# A minibinder against the Phe-bearing helix of SdpR

The binder covers a surface of the transcriptional repressor SdpR formed by one helix, the loop after it and the start of the next helix, with a strand and other loops at the rim. Hydrophobic side chains lie in the middle, and arginines stand around the edge. All structures and binding outcomes here are computed, not measured.

Target sequence: MGDVFKALADPTRRAILDELTDRDGQTLFEICGRLIARHGLGSSRQAISQHLEVLAQAGLVETRRDGRYKFHYINTEPLEPIVERWLRTPDWNTPEKDTGGSGDQNEEGATT

Starting design, a 63-residue minibinder: RLEKRKKRLLKKMEKESKVFSPKNLDLFEKFFYDLIKEGADEEIIEQAVSAFEAVMDEWVAAQ

Predicted complex (target, then binder):
Amino acid sequence: MGDVFKALADPTRRAILDELTDRDGQTLFEICGRLIARHGLGSSRQAISQHLEVLAQAGLVETRRDGRYKFHYINTEPLEPIVERWLRTPDWNTPEKDTGGSGDQNEEGATT
Amino acid sequence: RLEKRKKRLLKKMEKESKVFSPKNLDLFEKFFYDLIKEGADEEIIEQAVSAFEAVMDEWVAAQ
């Protein structure tokens, strides 16, 4: 949990997560290229590798190896406590399975 | 060779100047410069070129 706040405090690390949200499963060099092209961030290979390690220690990135390539995936599970704690609002999306989508017209009937 | 592939990539990026700013082109060049200074061998640099070509193609197609 504490590592999540540290991990999110850096704008480059937030941009990395943005890119993995846009397209999951990227190699180190794909991430580097997207950061340059889409964010104007020219961090070196070593800097991005270090950022990915910080994100992985926070649980926000998972790595899978496939031959000579490592693929990086976003994991939003560590963000769930933050959402529940400070972003709990009336659900405007389809309710979760344990709540009925039964046409309740107010409050909790549209939610969760 | 490697230098030939790097030149071809940079030329392709320059051709797409409507999509890539001069700043982006400088950042791509700097990235390869740093990669060589890190001691990356030809295979690693080829991986970077291939990835950047893919990213560029994806970005251009999205415009």

The binder meets the target with its second and third helices. Each design is made from, and compared with, the best so far, called the reference.

## Helix 2 and its neighbours

F31T changes binder Phe31, which rests against target Phe29, Cys32, Ile36, Ser44 and Arg45. Computed binding goes down sharply. The model cannot place the binder with confidence; threonine is probably too small and polar to replace the ring.

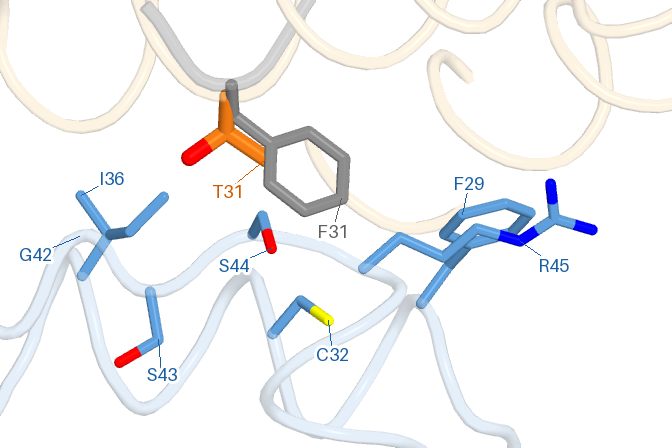
F31T laid onto the reference pose, with the old side chain gray, the new one orange and target residues, including Phe29, Cys32 and Ile36, blue. Each close-up shows one of several predicted models, with close polar atoms joined by dashes; the description keeps to bonds found in a majority of the models.

N24F and I44W come together. Binder Asn24 hydrogen-bonds to the backbone of target Ile36, and binder Ile44 touches target Phe29. By the model, this design is far less likely to bind. No reliable pose emerges, and either large ring might crowd the interface.

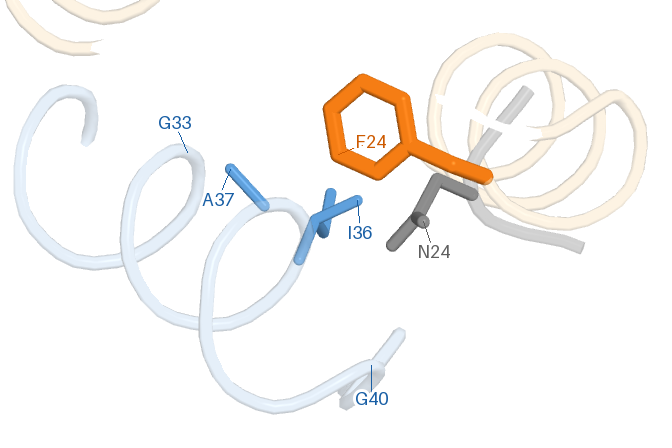
N24F beside target Ile36, Ala37 and Gly40.

L27F replaces a leucine lying against target Ile36, Gly40 and Gly42. Computed binding falls steeply. The ring keeps those partners and adds target Leu41, but binder Phe52 loses target Ile36, suggesting that the extra bulk disturbs nearby packing.

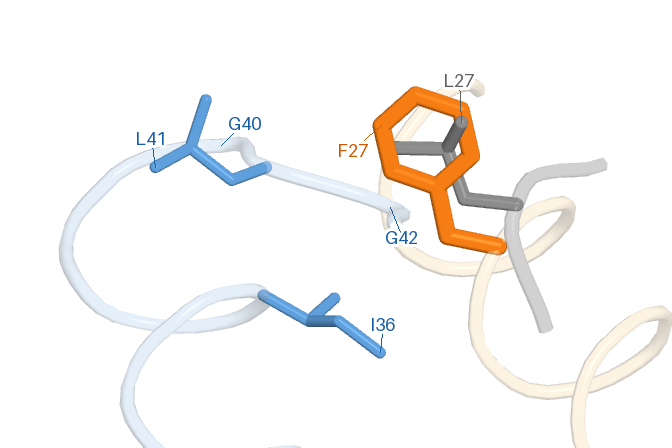
L27F with target Ile36, Gly40, Leu41 and Gly42.

E38D shortens a glutamate that forms a salt bridge with target Arg45. Computed binding is about unchanged, and the start remains the reference. The aspartate hydrogen-bonds to target Gln46 instead, perhaps an even trade.

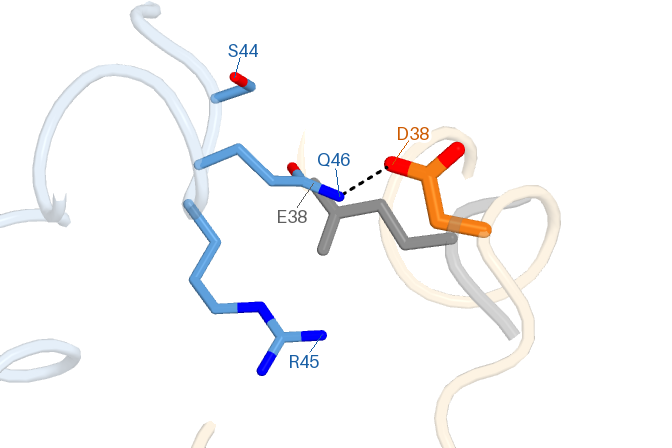
E38D near target Ser44, Arg45 and Gln46.

## Helix 1

K6F changes a lysine with no lasting contact with the target. The design is more likely to bind, by the model, and becomes the reference. The phenylalanine makes no lasting contact either, so the interface does not explain the gain.

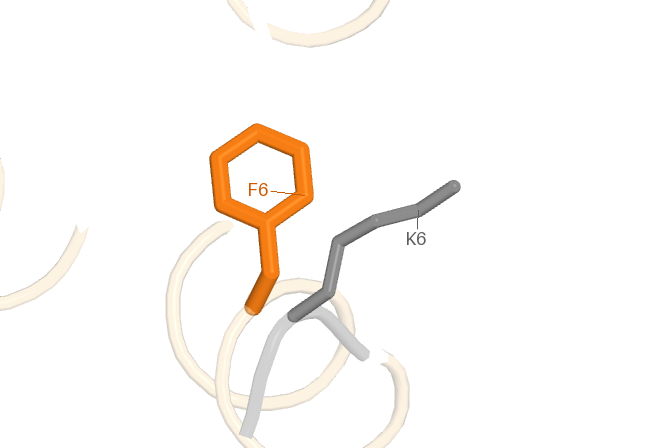
K6F, with no target residue near enough to draw.

## Along the target helix

F31I is paired with A51N. Binder Phe31 sits between target Phe29, Cys32, Ile36, Ser44 and Arg45, while binder Ala51 meets target Phe29 and Glu30. Computed binding drops far below the reference, with no dependable pose. Losing the ring or forcing an amide into alanine's small space could each be responsible.

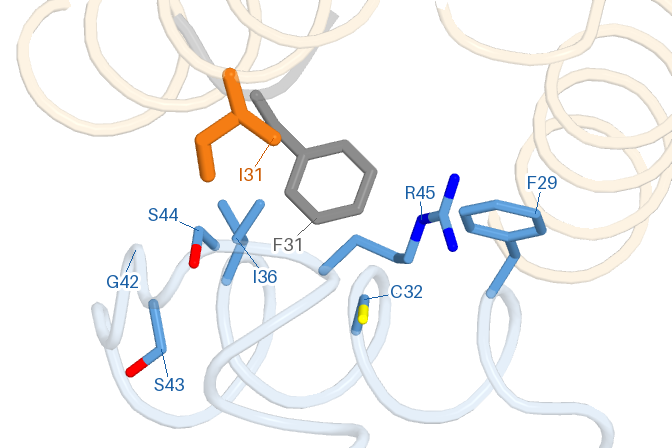
F31I laid onto the reference pose, near target Phe29, Cys32 and Ile36.

F28I and V55E alter both contacting helices. Binder Phe28 covers target Gly33, Ile36 and Ala37; binder Val55 touches target Gly33 and Arg34. The model finds binding much less likely and cannot settle on a placement. Glycine leaves a flat patch that may need broad, nonpolar cover, though the two effects are not separated.

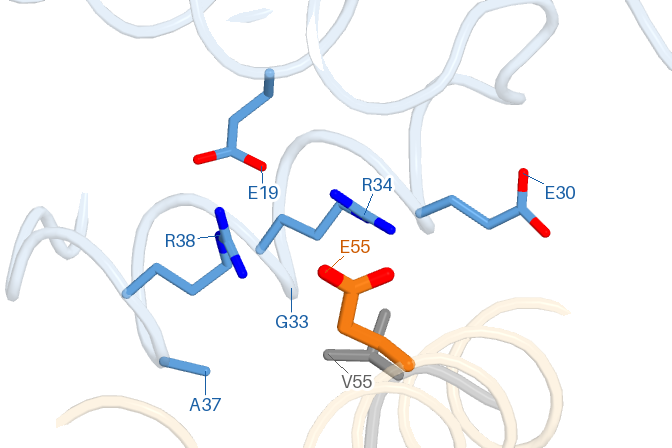
V55E laid onto the reference pose, near target Glu30, Gly33 and Arg34.

A48R replaces an alanine facing target Phe29. Computed binding goes down a long way. The complex is no longer confidently predicted, probably because a long, charged side chain cannot fit where a methyl group meets the ring.

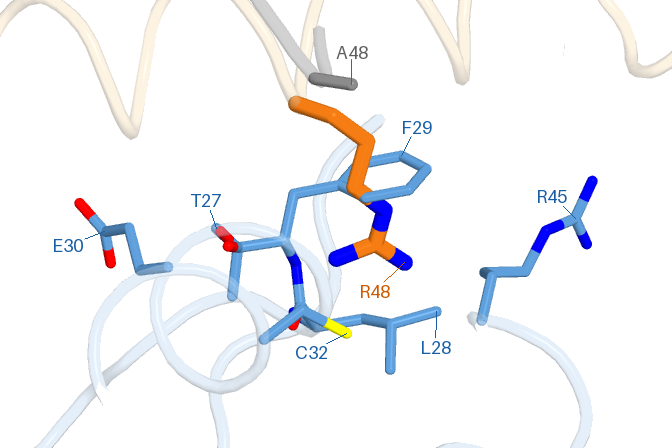
A48R laid onto the reference pose, near target Phe29, Glu30 and Arg45.

## The loop side and the rim

N24Y changes an asparagine that, in this reference, only grazes target Ile36, Ala37 and Gly40. The design is less likely to bind, by the model. The tyrosine leans on target Gly40, which may offer too little surface to reward a large ring.

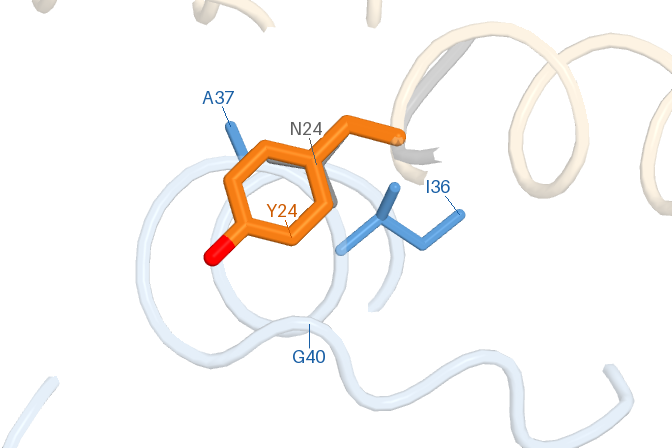
N24Y beside target Ile36, Ala37 and Gly40.

L27V and L35K replace two leucines, the first against target Ile36, Gly40 and Gly42, the second against target Phe29 and Arg45. There is a large fall in computed binding, and the pose is uncertain. Valine may not reach the loop, or lysine may be repelled by the arginine.

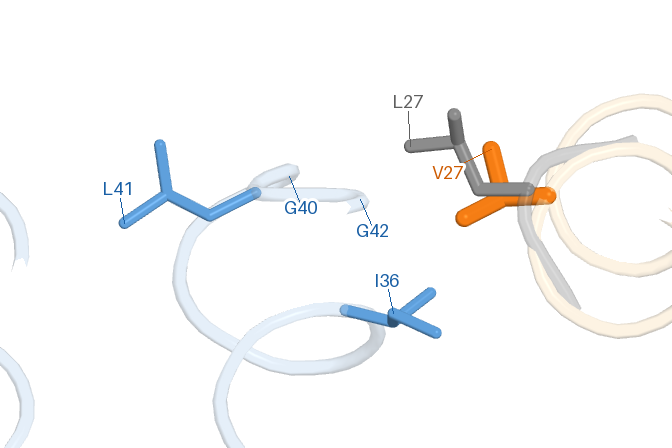
L27V laid onto the reference pose, near target Ile36, Gly40 and Gly42.

E58Y replaces a glutamate salt-bridged to target Arg23 and Arg34. Binding becomes far less likely in the model, which gives no trustworthy pose. A neutral tyrosine presumably cannot stand in for the negative charge between these arginines.

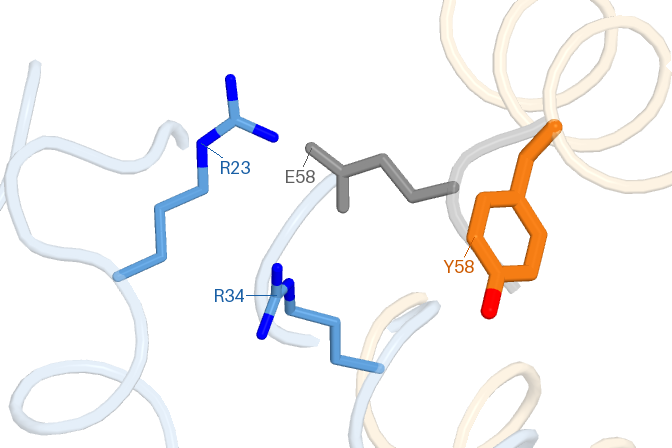
E58Y laid onto the reference pose, with target Arg23 and Arg34.

Q47E changes a glutamine lying against target Phe29 and Tyr69. Computed binding goes up, and Q47E joins K6F in the reference. The glutamate touches the same rings, so contacts alone give no explanation, though its charge may suit nearby target Arg68.

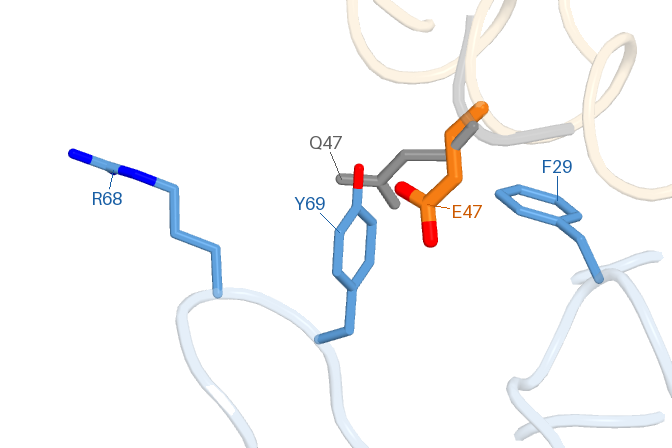
Q47E with target Phe29, Arg68 and Tyr69.

## Around target Phe29 and Arg45

F31W enlarges the ring that touches target Phe29, Cys32, Ile36, Ser44 and Arg45. By the model, binding is less likely. Tryptophan keeps most of this packing and hydrogen-bonds to the backbone of target Ser43, but binder Phe28 loses target Gly33 and binder Leu35 loses target Phe29. Since smaller residues also fare poorly, the site appears sized for phenylalanine.

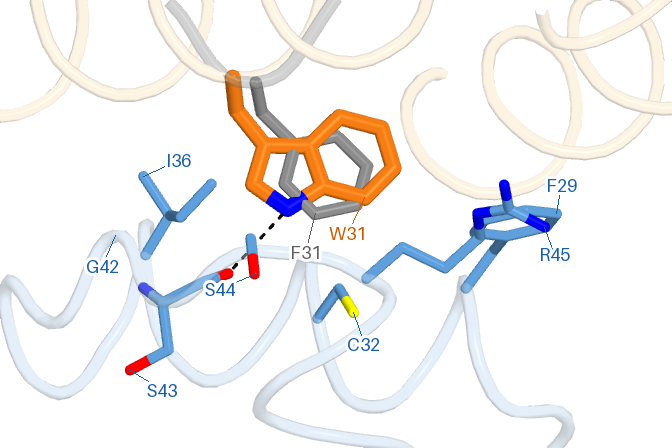
F31W among target Phe29, Cys32, Ile36, Ser43 and Arg45.

L35D puts an acid where leucine meets target Phe29 and Arg45. Computed binding goes down. The aspartate touches target Ser44 and Arg45, hydrogen-bonding to the latter's backbone, and the binder's own Ile36 now meets target Phe29. These gains apparently do not repay the loss of the leucine's packing and of binder Glu38's salt bridge to target Arg45.

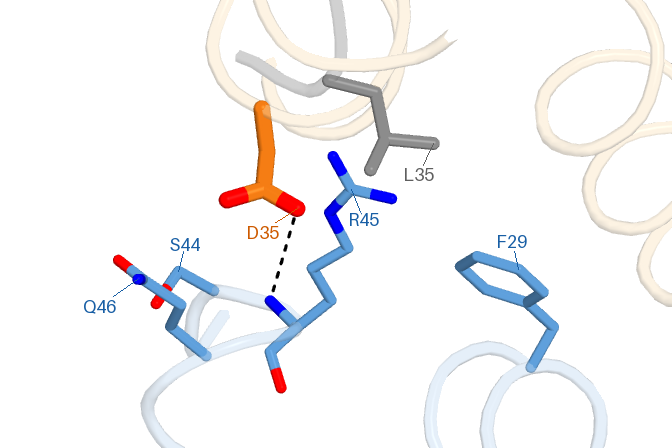
L35D with target Phe29, Ser44, Arg45 and Gln46.

## The two ends of the target helix

N24S comes with W59L. Here binder Asn24 hydrogen-bonds to the backbone of target Ile36, and binder Trp59 lies against target Arg38. The design is far more likely to bind, by the model, and both substitutions enter the reference. The serine rests on target Ile36 without the hydrogen bond, and the leucine still meets target Arg38. Smaller side chains may let the binder seat more easily, but neither can be credited alone.

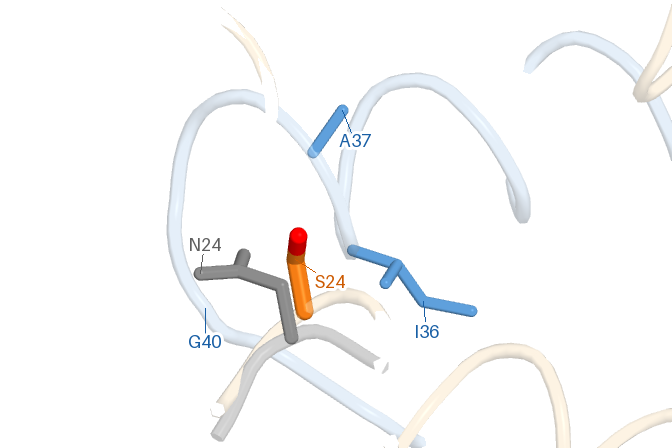
N24S beside target Ile36, Ala37 and Gly40.

E47I and A48R change neighbours on target Phe29, with binder Glu47 also touching target Tyr69. Computed binding drops heavily, leaving no reliable pose. A48R causes a similar fall by itself, so it probably suffices here, and the effect of E47I is unknown.

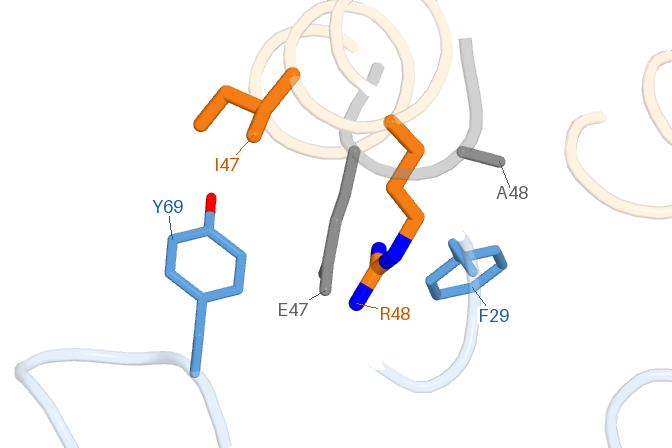
E47I and A48R with target Phe29 and Tyr69.

## The whole interface

The best design carries K6F, N24S, Q47E and W59L. It has a confidently predicted interface and, by the model, is far more likely to bind than the start.

Its sequence: RLEKRFKRLLKKMEKESKVFSPKSLDLFEKFFYDLIKEGADEEIIEEAVSAFEAVMDELVAAQ

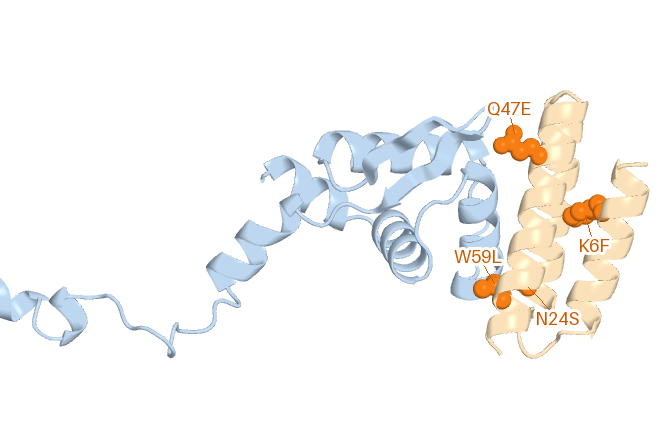
The final complex, with the target pale blue, the binder pale orange and side chains that differ from the start as orange spheres.

The predictions favor a closely fitted nonpolar core over target Phe29, Cys32, Gly33 and Ile36. On the binder, that means phenylalanine at 31, leucines at 27 and 35, and a small residue at 48. Binder Phe28, Ile44, Ala51 and Val55 also look worth keeping, though they are varied only in pairs.

At the rim, the predictions favor acids near the target's arginines, especially binder Glu58 and also Glu47, while position 38 accepts either acid. Binder Ser24 and Leu59 are favored together, and Phe6 for reasons the contacts do not reveal. The model disfavors aromatic rings at binder positions 24 and 27, a larger or smaller residue at 31, and new charges in the core.